A nanobody against a bacterial DUF91 domain-containing protein

A tyrosine on a loop stood out in this site on a bacterial DUF91 domain-containing protein, presenting an aromatic ring amid helices and strands that mixed polar and hydrophobic side chains. The binder was a 115-residue nanobody, numbered sequentially rather than by an antibody scheme. All structures and binding effects here were model predictions, and experiments might show otherwise.

Target: MISSCNEVKTDKIISVSENRRTFRVNNSSSLSINKVEVDGCYISSGLKCDYLFEIIDKEIKQIFYVELKGKNIEHGIKQLEATIKYCLSVHKNIPKECYIVASRVPKSSTSSQKLKKEFKRKNNIQLFIDTKTKEIIV

Starting nanobody: QVQLQESGGGLVQAGGSLRLSCAASGSISNIYLSTWYRQAPGKQREWVATMYPNGFTLYASSVEGRFTLSRDNAKNTVYLQMNSLKPEDTAVYYCNLPSFQDDYWGQGTQVTVSS

Backbone model:
């Protein structure tokens, strides 16, 4: 039951892009990273984010849920939450982080900070909201 | 309802080989991971090997190079080929086939490796 929606990579740089929005993983340690295309591939119905990444060091040690979004950040948050719930049987008890990379974020940094704080309070997961490009180092 | 049945365990001398099988009795079309664990008496359960949907496979360092995980999708069966067995491989081996929605476990098969 091999799915083309999964791709395990050891590349130094792993990225996903949509409409000039990019999420990039700097993998200088050459860990095995399973890149999962979620929306329109692995999960076909309901709310879901675009991608997730499983960071593998002997076992899955970290998960990143990623949404590439035009401007509706609040909807992106709902997509992330639905994906986390969908994946719980495989991902429970594994540290998680969520990322939204948007074309535009509201000018008020207070609004973005409030969304991040509420997400952390509700889900106990750190949410990152960035414009255009986000790079993380694993 | 889905049931997993492990088989292929038994008694073997050190240096020998066994092939464990994990067969599903129902439809498991959405299985995400194919995993083996083992538990020796008095010890905590230990991860052995995992196969991802695209065939990428990871092994615990204690078994790497000796064990091979494989899957026959037509038979809904996962295999663990165990070569160059050592007494420390003695354990009950459990098959685990989680999907994103459900977590399936077998009841275990005993492997005993005599010196």
């Amino acid at each position: 039951m091999i799915s083309s929606c999964n791709e395990v990579k050891t590349d130094k740089i792993i990225s996903v892009s949509e409409n000039r929005r990019t999420f990039r993983v700097n993998n200088s340690s050459s860990l095995s990273i399973n890149k999962v295309e979620v929306d329109g591939c692995y999960i076909s119905s309901g709310l879901k984010c675009d991608y997730l990444f499983e960071i593998i060091d002997k076992e899955i040690k970290q998960i990143f849920y990623v949404e590439l979004k035009g401007k509706n950040i609040e909807h992106g948050i709902k997509q992330l939450e639905a994906t986390i719930k969908y994946c719980l049987s495989v991902h429970k008890n594994i540290p998680k982080e969520c990322y939204i990379v948007a074309s535009r974020v509201p000018k008020s940094s207070t609004s973005s900070q409030k969304l991040k704080k509420e997400f952390k309070r509700k889900n106990n997961i750190q949410l990152f909201i960035d414009t255009k490009t986000k790079e993380i180092i694993v | 309802q889905v049931q997993l049945q492990e088989s292929g365990g038994g008694l073997v001398q050190a240096g020998g080989s066994l092939r464990l099988s994990c067969a599903a009795s129902g439809s498991i079309s959405n299985i995400y991971l194919s995993t083996w664990y083992r538990q020796a008496p008095g010890k905590q359960r230990e991860w052995v090997a995992t196969m991802y949907p695209n065939g990428f496979t990871l092994y615990a360092s204690s078994v790497e190079g000796r064990f091979t995980l494989s899957r026959d999708n037509a038979k809904n069966t996962v295999y663990l080929q165990m070569n160059s067995l050592k007494p420390e491989d003695t354990a009950v081996y459990y098959c685990n086939l989680p999907s994103f929605q459900d977590d399936y476990w077998g009841q275990g098969t005993q492997v005993t490796v005599s010196s």

The tyrosine was the target's Y42, and the binder's Y32 in CDR1 and F100 in CDR3 both lay against it. Each step applied swaps to the best design so far, called the template.

In the first step, predicted affinity following S29G, S99Q and F100P turned out lower. The binder's F100 had nestled among the target's Y42, Y86, C87 and V90, while the backbones of S99 and F100 hydrogen-bonded to the target's S89. Proline removes both the aromatic ring and the backbone NH, but the variant could not be placed reliably, and no single swap could be blamed.

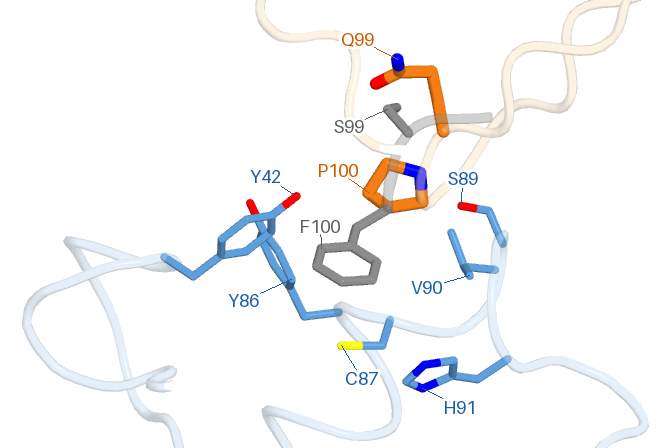
F100P and S99Q, overlaid on the template's pose near the target's Y42, Y86, S89 and V90, with old side chains gray, new ones orange and target residues blue. Only one of the repeated predictions is pictured each time, with dashes for its possible hydrogen bonds; a bond that most other predictions lack is treated as absent in the text.

P53L, in CDR2, made the nanobody bind worse in the prediction. The compact proline had rested against the target's N6, whereas leucine left the binding mode uncertain. A larger hydrophobic group may have fitted poorly beside that polar amide.

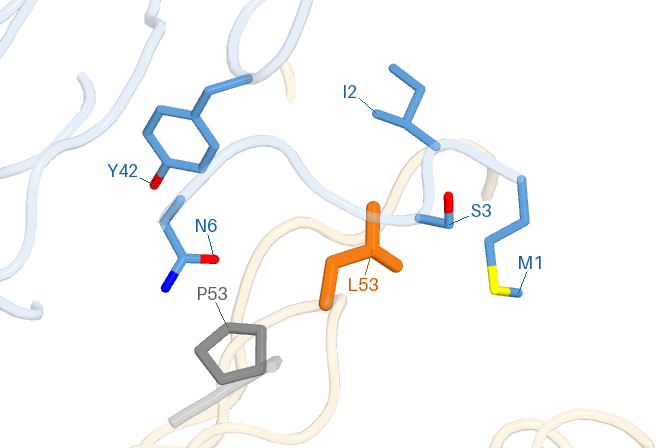
P53L near the target's I2, S3 and N6.

Y32W, G55L and F100I together left the nanobody a weaker predicted binder, with no dependable placement. The binder's Y32 had hydrogen-bonded to the target's N6, N34 and E54 while leaning on Y42 and V90; G55 had made no lasting contact. Tryptophan lacks the hydroxyl and isoleucine the ring, so either loss could have contributed.

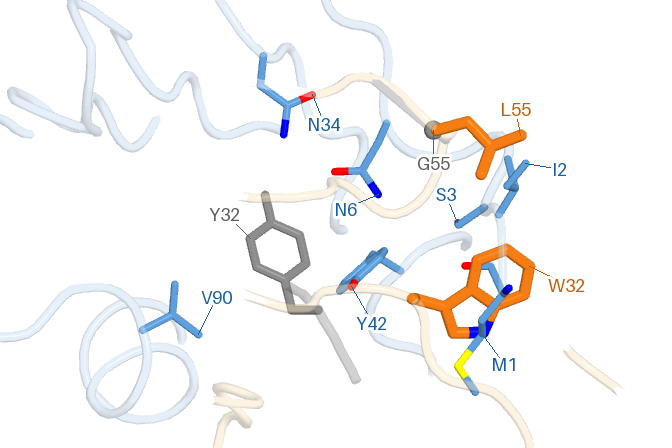
Y32W and G55L, overlaid on the template's pose near the target's N6, N34 and Y42.

Against the template, the Y32D, Y52F and F56E variant lost on computed affinity, and its contacts were unresolved. In CDR2, Y52 had lain on the target's N34, I56 and I60, and F56 on its V8 and S32. Carboxylates replacing rings near the target's acidic E54 and hydrophobic V8 were plausible liabilities.

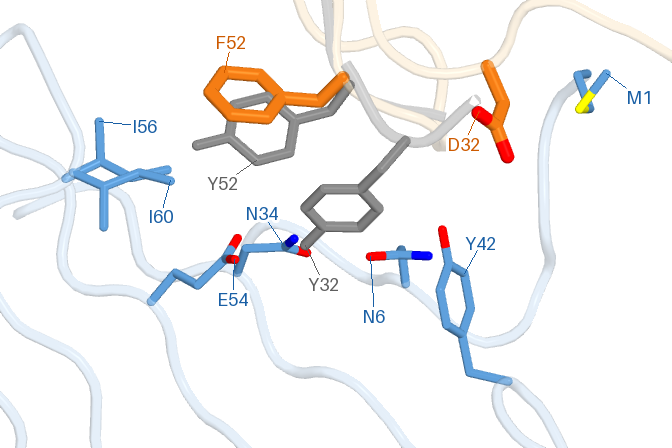
Y32D and Y52F, overlaid on the template's pose near the target's N34, E54 and I56.

Following Y32S, Y52F and P98I, the modelled complex showed impaired binding and no settled arrangement. Serine kept a hydroxyl but was probably too short to reach the tyrosine's partners. The shares of Y52F and of the swap at P98, which had grazed the target's V90, remained unknown.

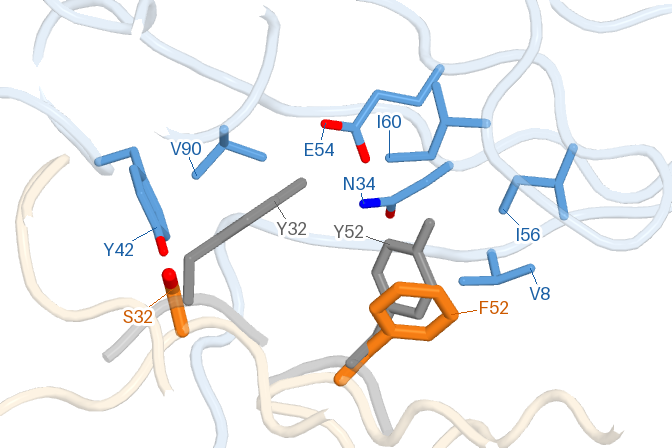
Y32S and Y52F, overlaid on the template's pose near the target's N34, Y42 and E54.

Predicted affinity after P98T, S99N and F100R came out lower. These swaps rewrote the CDR3 stretch facing the target's S89 and V90. Arginine would have brought charge into the largely hydrophobic seat of the binder's F100, although no trustworthy structure emerged to confirm this.

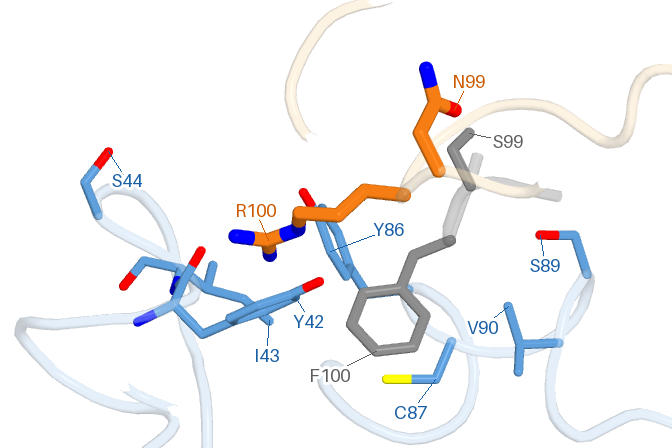
F100R and S99N, overlaid on the template's pose near the target's Y42, Y86 and S89.

With P53Y, the nanobody was expected to bind worse. As with leucine, proline's contact with the target's N6 gave way to an uncertain placement, suggesting limited room for bulky side chains.

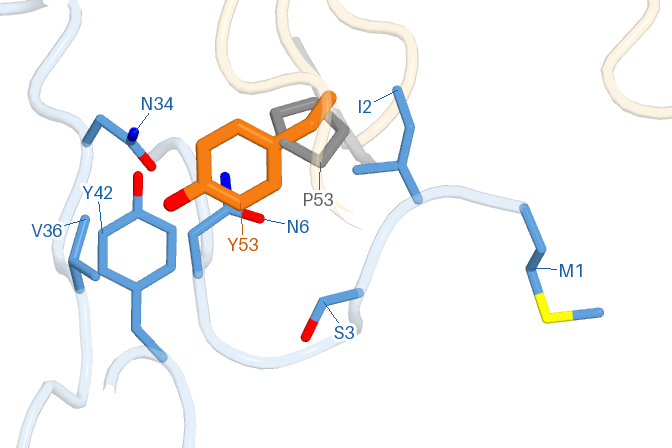
P53Y near the target's S3, N6 and Y42.

Y32E alone left the nanobody a weaker binder in the model, without a credible docking position. This step isolated the binder's Y32. Its ring and hydroxyl apparently suited a spot both hydrophobic and polar, whereas glutamate lacked the ring and could have repelled the target's E54.

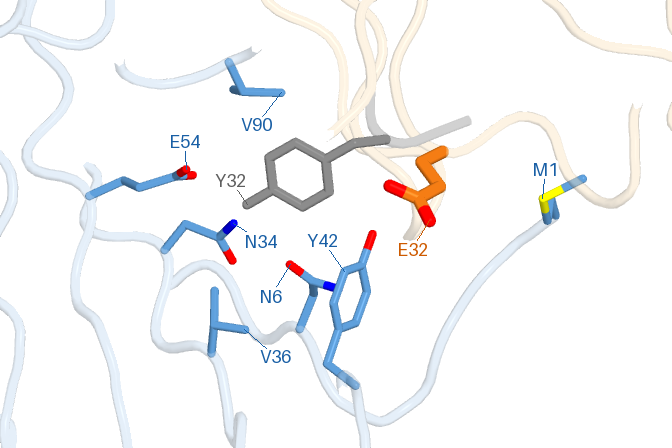
Y32E, overlaid on the template's pose near the target's N6, N34, Y42 and E54.

The F100V variant lost to the template on predicted affinity, and its interface was undefined. Valine is hydrophobic and retains an ordinary backbone, so those properties were evidently insufficient. Spanning the target's Y42, Y86, C87 and V90 seemed to require a broad ring.

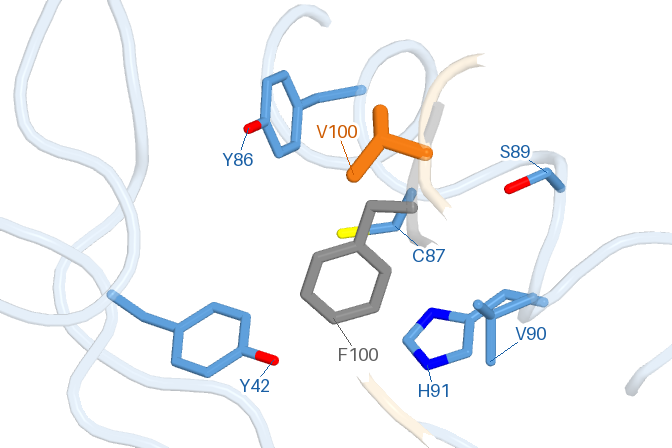
F100V, overlaid on the template's pose near the target's Y42, Y86, C87 and V90.

Following S29T in CDR1, computed binding was essentially unchanged. Serine had only brushed the target's M1, and threonine made no persistent contact. The binder's P53 picked up the target's I2 without evident benefit, and the swap was not kept.

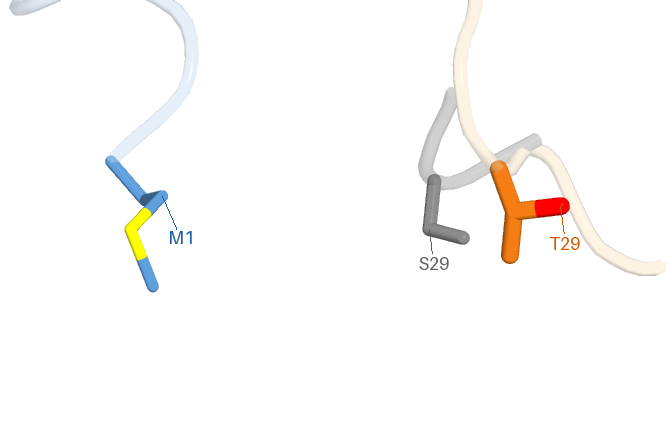
S29T near the target's M1.

Predicted affinity following I31V, also in CDR1, stayed about the same. Both side chains merely skimmed the target's M1, so the missing carbon probably mattered little. The binder's W47 and P53 gained contacts with the target's E59 and M1, respectively, but the starting design remained the template.

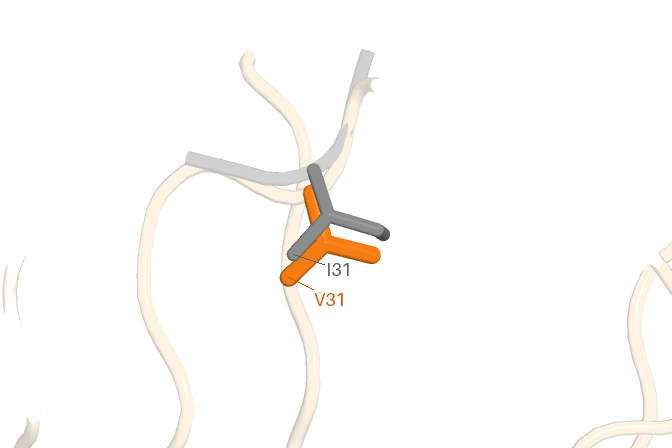
I31V, with no target residue near enough to be drawn.

Y32H, N54I and F56E made the nanobody bind worse by prediction and left its position in doubt. The binder's N54 had sat lightly beside the target's S3, N6, E7 and V8. Isoleucine removed its polar amide, but the simultaneous replacement of Y32 and F56 obscured any individual effect.

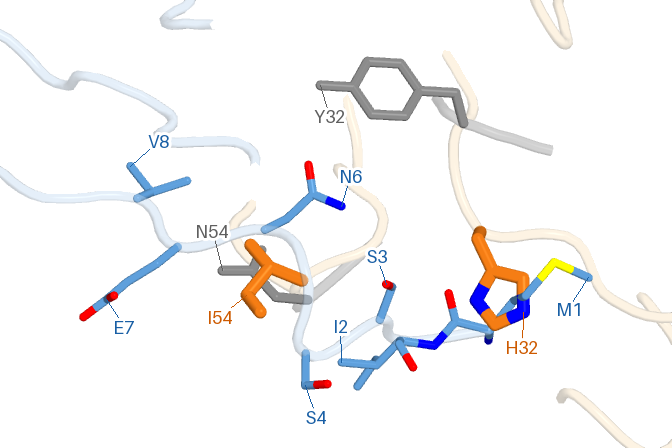
N54I and Y32H, overlaid on the template's pose near the target's S3, N6, E7 and V8.

N54D, G55D and F100A left a weaker predicted binder whose contacts could not be assigned. Alanine offered even less surface than the valine tried earlier, which might have sufficed as an explanation. Added negative charge near the target's E7 may also have hurt.

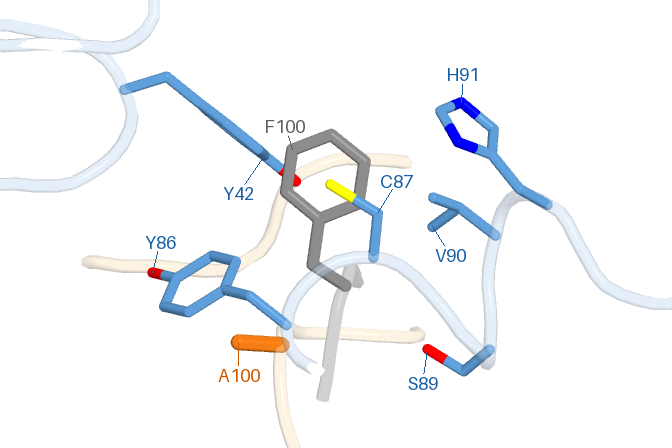
F100A near the target's Y42, Y86, C87 and V90.

Against the template, the L58F variant won on predicted affinity by a wide margin. This CDR2 leucine had reached only the target's I56; phenylalanine also covered E59 and I60, probably because its flat ring spread farther along the loop. The binder's Y52 gained packing and a hydrogen bond with the target's E54, and its framework W47 reached E59, although P53 lost contact with the target's N6. This variant became the template.

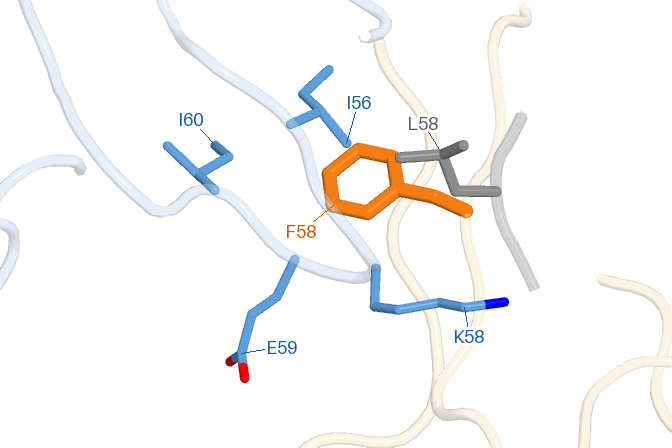
L58F beside the target's I56, K58, E59 and I60.

Following P53N, S99N and D102N, the complex showed greatly improved binding in the model. The binder's N53 kept the contact proline now made with the target's S3 and added a hydrogen bond to N6, while the binder's N54 bonded to the N6 backbone. The binder's L33 moved from the target's V90 to I60, which Y52 also contacted. In CDR3, N99 preserved the backbone bond to the target's S89, and N102 hardly touched it, as before. A small amide plausibly suited position 53 better than leucine or tyrosine had, but no swap was tested alone. All three entered the template, joining L58F.

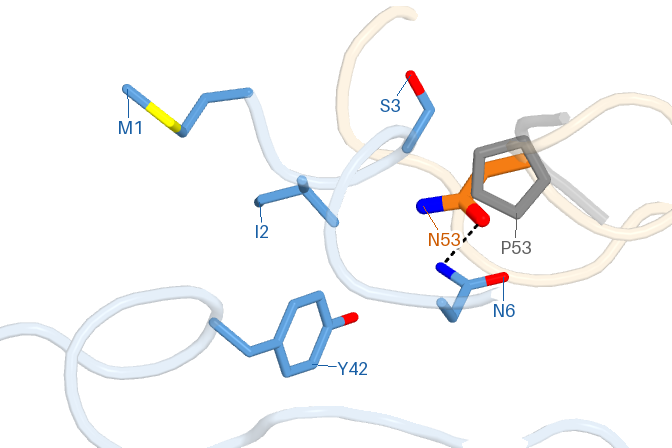
P53N near the target's S3 and N6.

Predicted affinity following P98E turned out far lower. In this template the CDR3 proline sat against the target's V90, whereas glutamate only glanced off S89 and V90. The binder's L33 and Y52 also lost the target's I60, and Y52 lost V8. Proline may have both supplied a nonpolar contact and held the loop in shape, and it was retained.

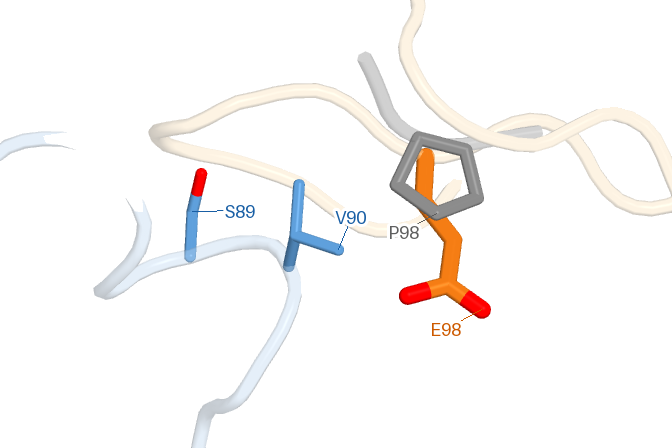
P98E near the target's S89 and V90.

Y32R, Y52N and F56W were predicted to make the nanobody bind far worse, with no reliable structure. The binder's Y32 and Y52 had both hydrogen-bonded to the target's E54, and Y52 and F56 had shared its V8 and I56. Arginine might have paired with E54, but any such gain evidently did not offset the combined changes.

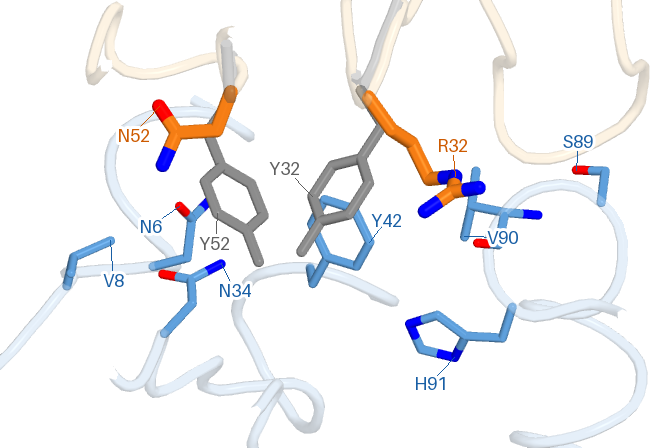
Y32R and Y52N, overlaid on the template's pose near the target's V8, N34 and Y42.

The best design overall carried P53N, L58F, S99N and D102N. It had a confidently modelled interface and was predicted to bind far better than the start.

Final nanobody: QVQLQESGGGLVQAGGSLRLSCAASGSISNIYLSTWYRQAPGKQREWVATMYNNGFTFYASSVEGRFTLSRDNAKNTVYLQMNSLKPEDTAVYYCNLPNFQNDYWGQGTQVTVSS

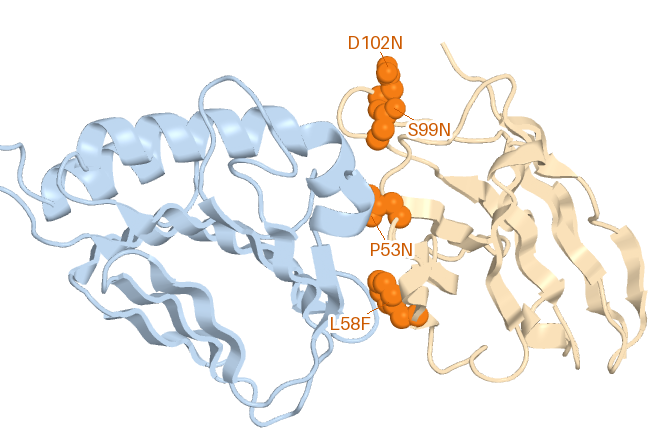
The whole final complex, with the target pale blue, the binder pale orange and side chains differing from the start as orange spheres.

The predictions favored aromatic side chains at the heart of this interface. The binder's Y32 combined packing on the target's Y42 with hydrogen bonds to N34 and E54, its F100 spanned the target's Y42, Y86, C87 and V90, and its F58 covered the target's I56 and neighboring loop. Single swaps supported each choice, as they did the binder's P98 against the target's V90. The binder's Y52 and F56 extended the aromatic surface, though neither was changed alone.

Around these, the favored design placed small amides at binder positions 53 and 54 facing the target's N6, backbone bonds from 99 and 100 to the target's S89, and a salt bridge from the binder's D103 to the target's K92. Conservative swaps at binder positions 29 and 31 made little difference. The predictions argued against bulk at 53, glutamate at 32 or 98, and giving up the ring at 100.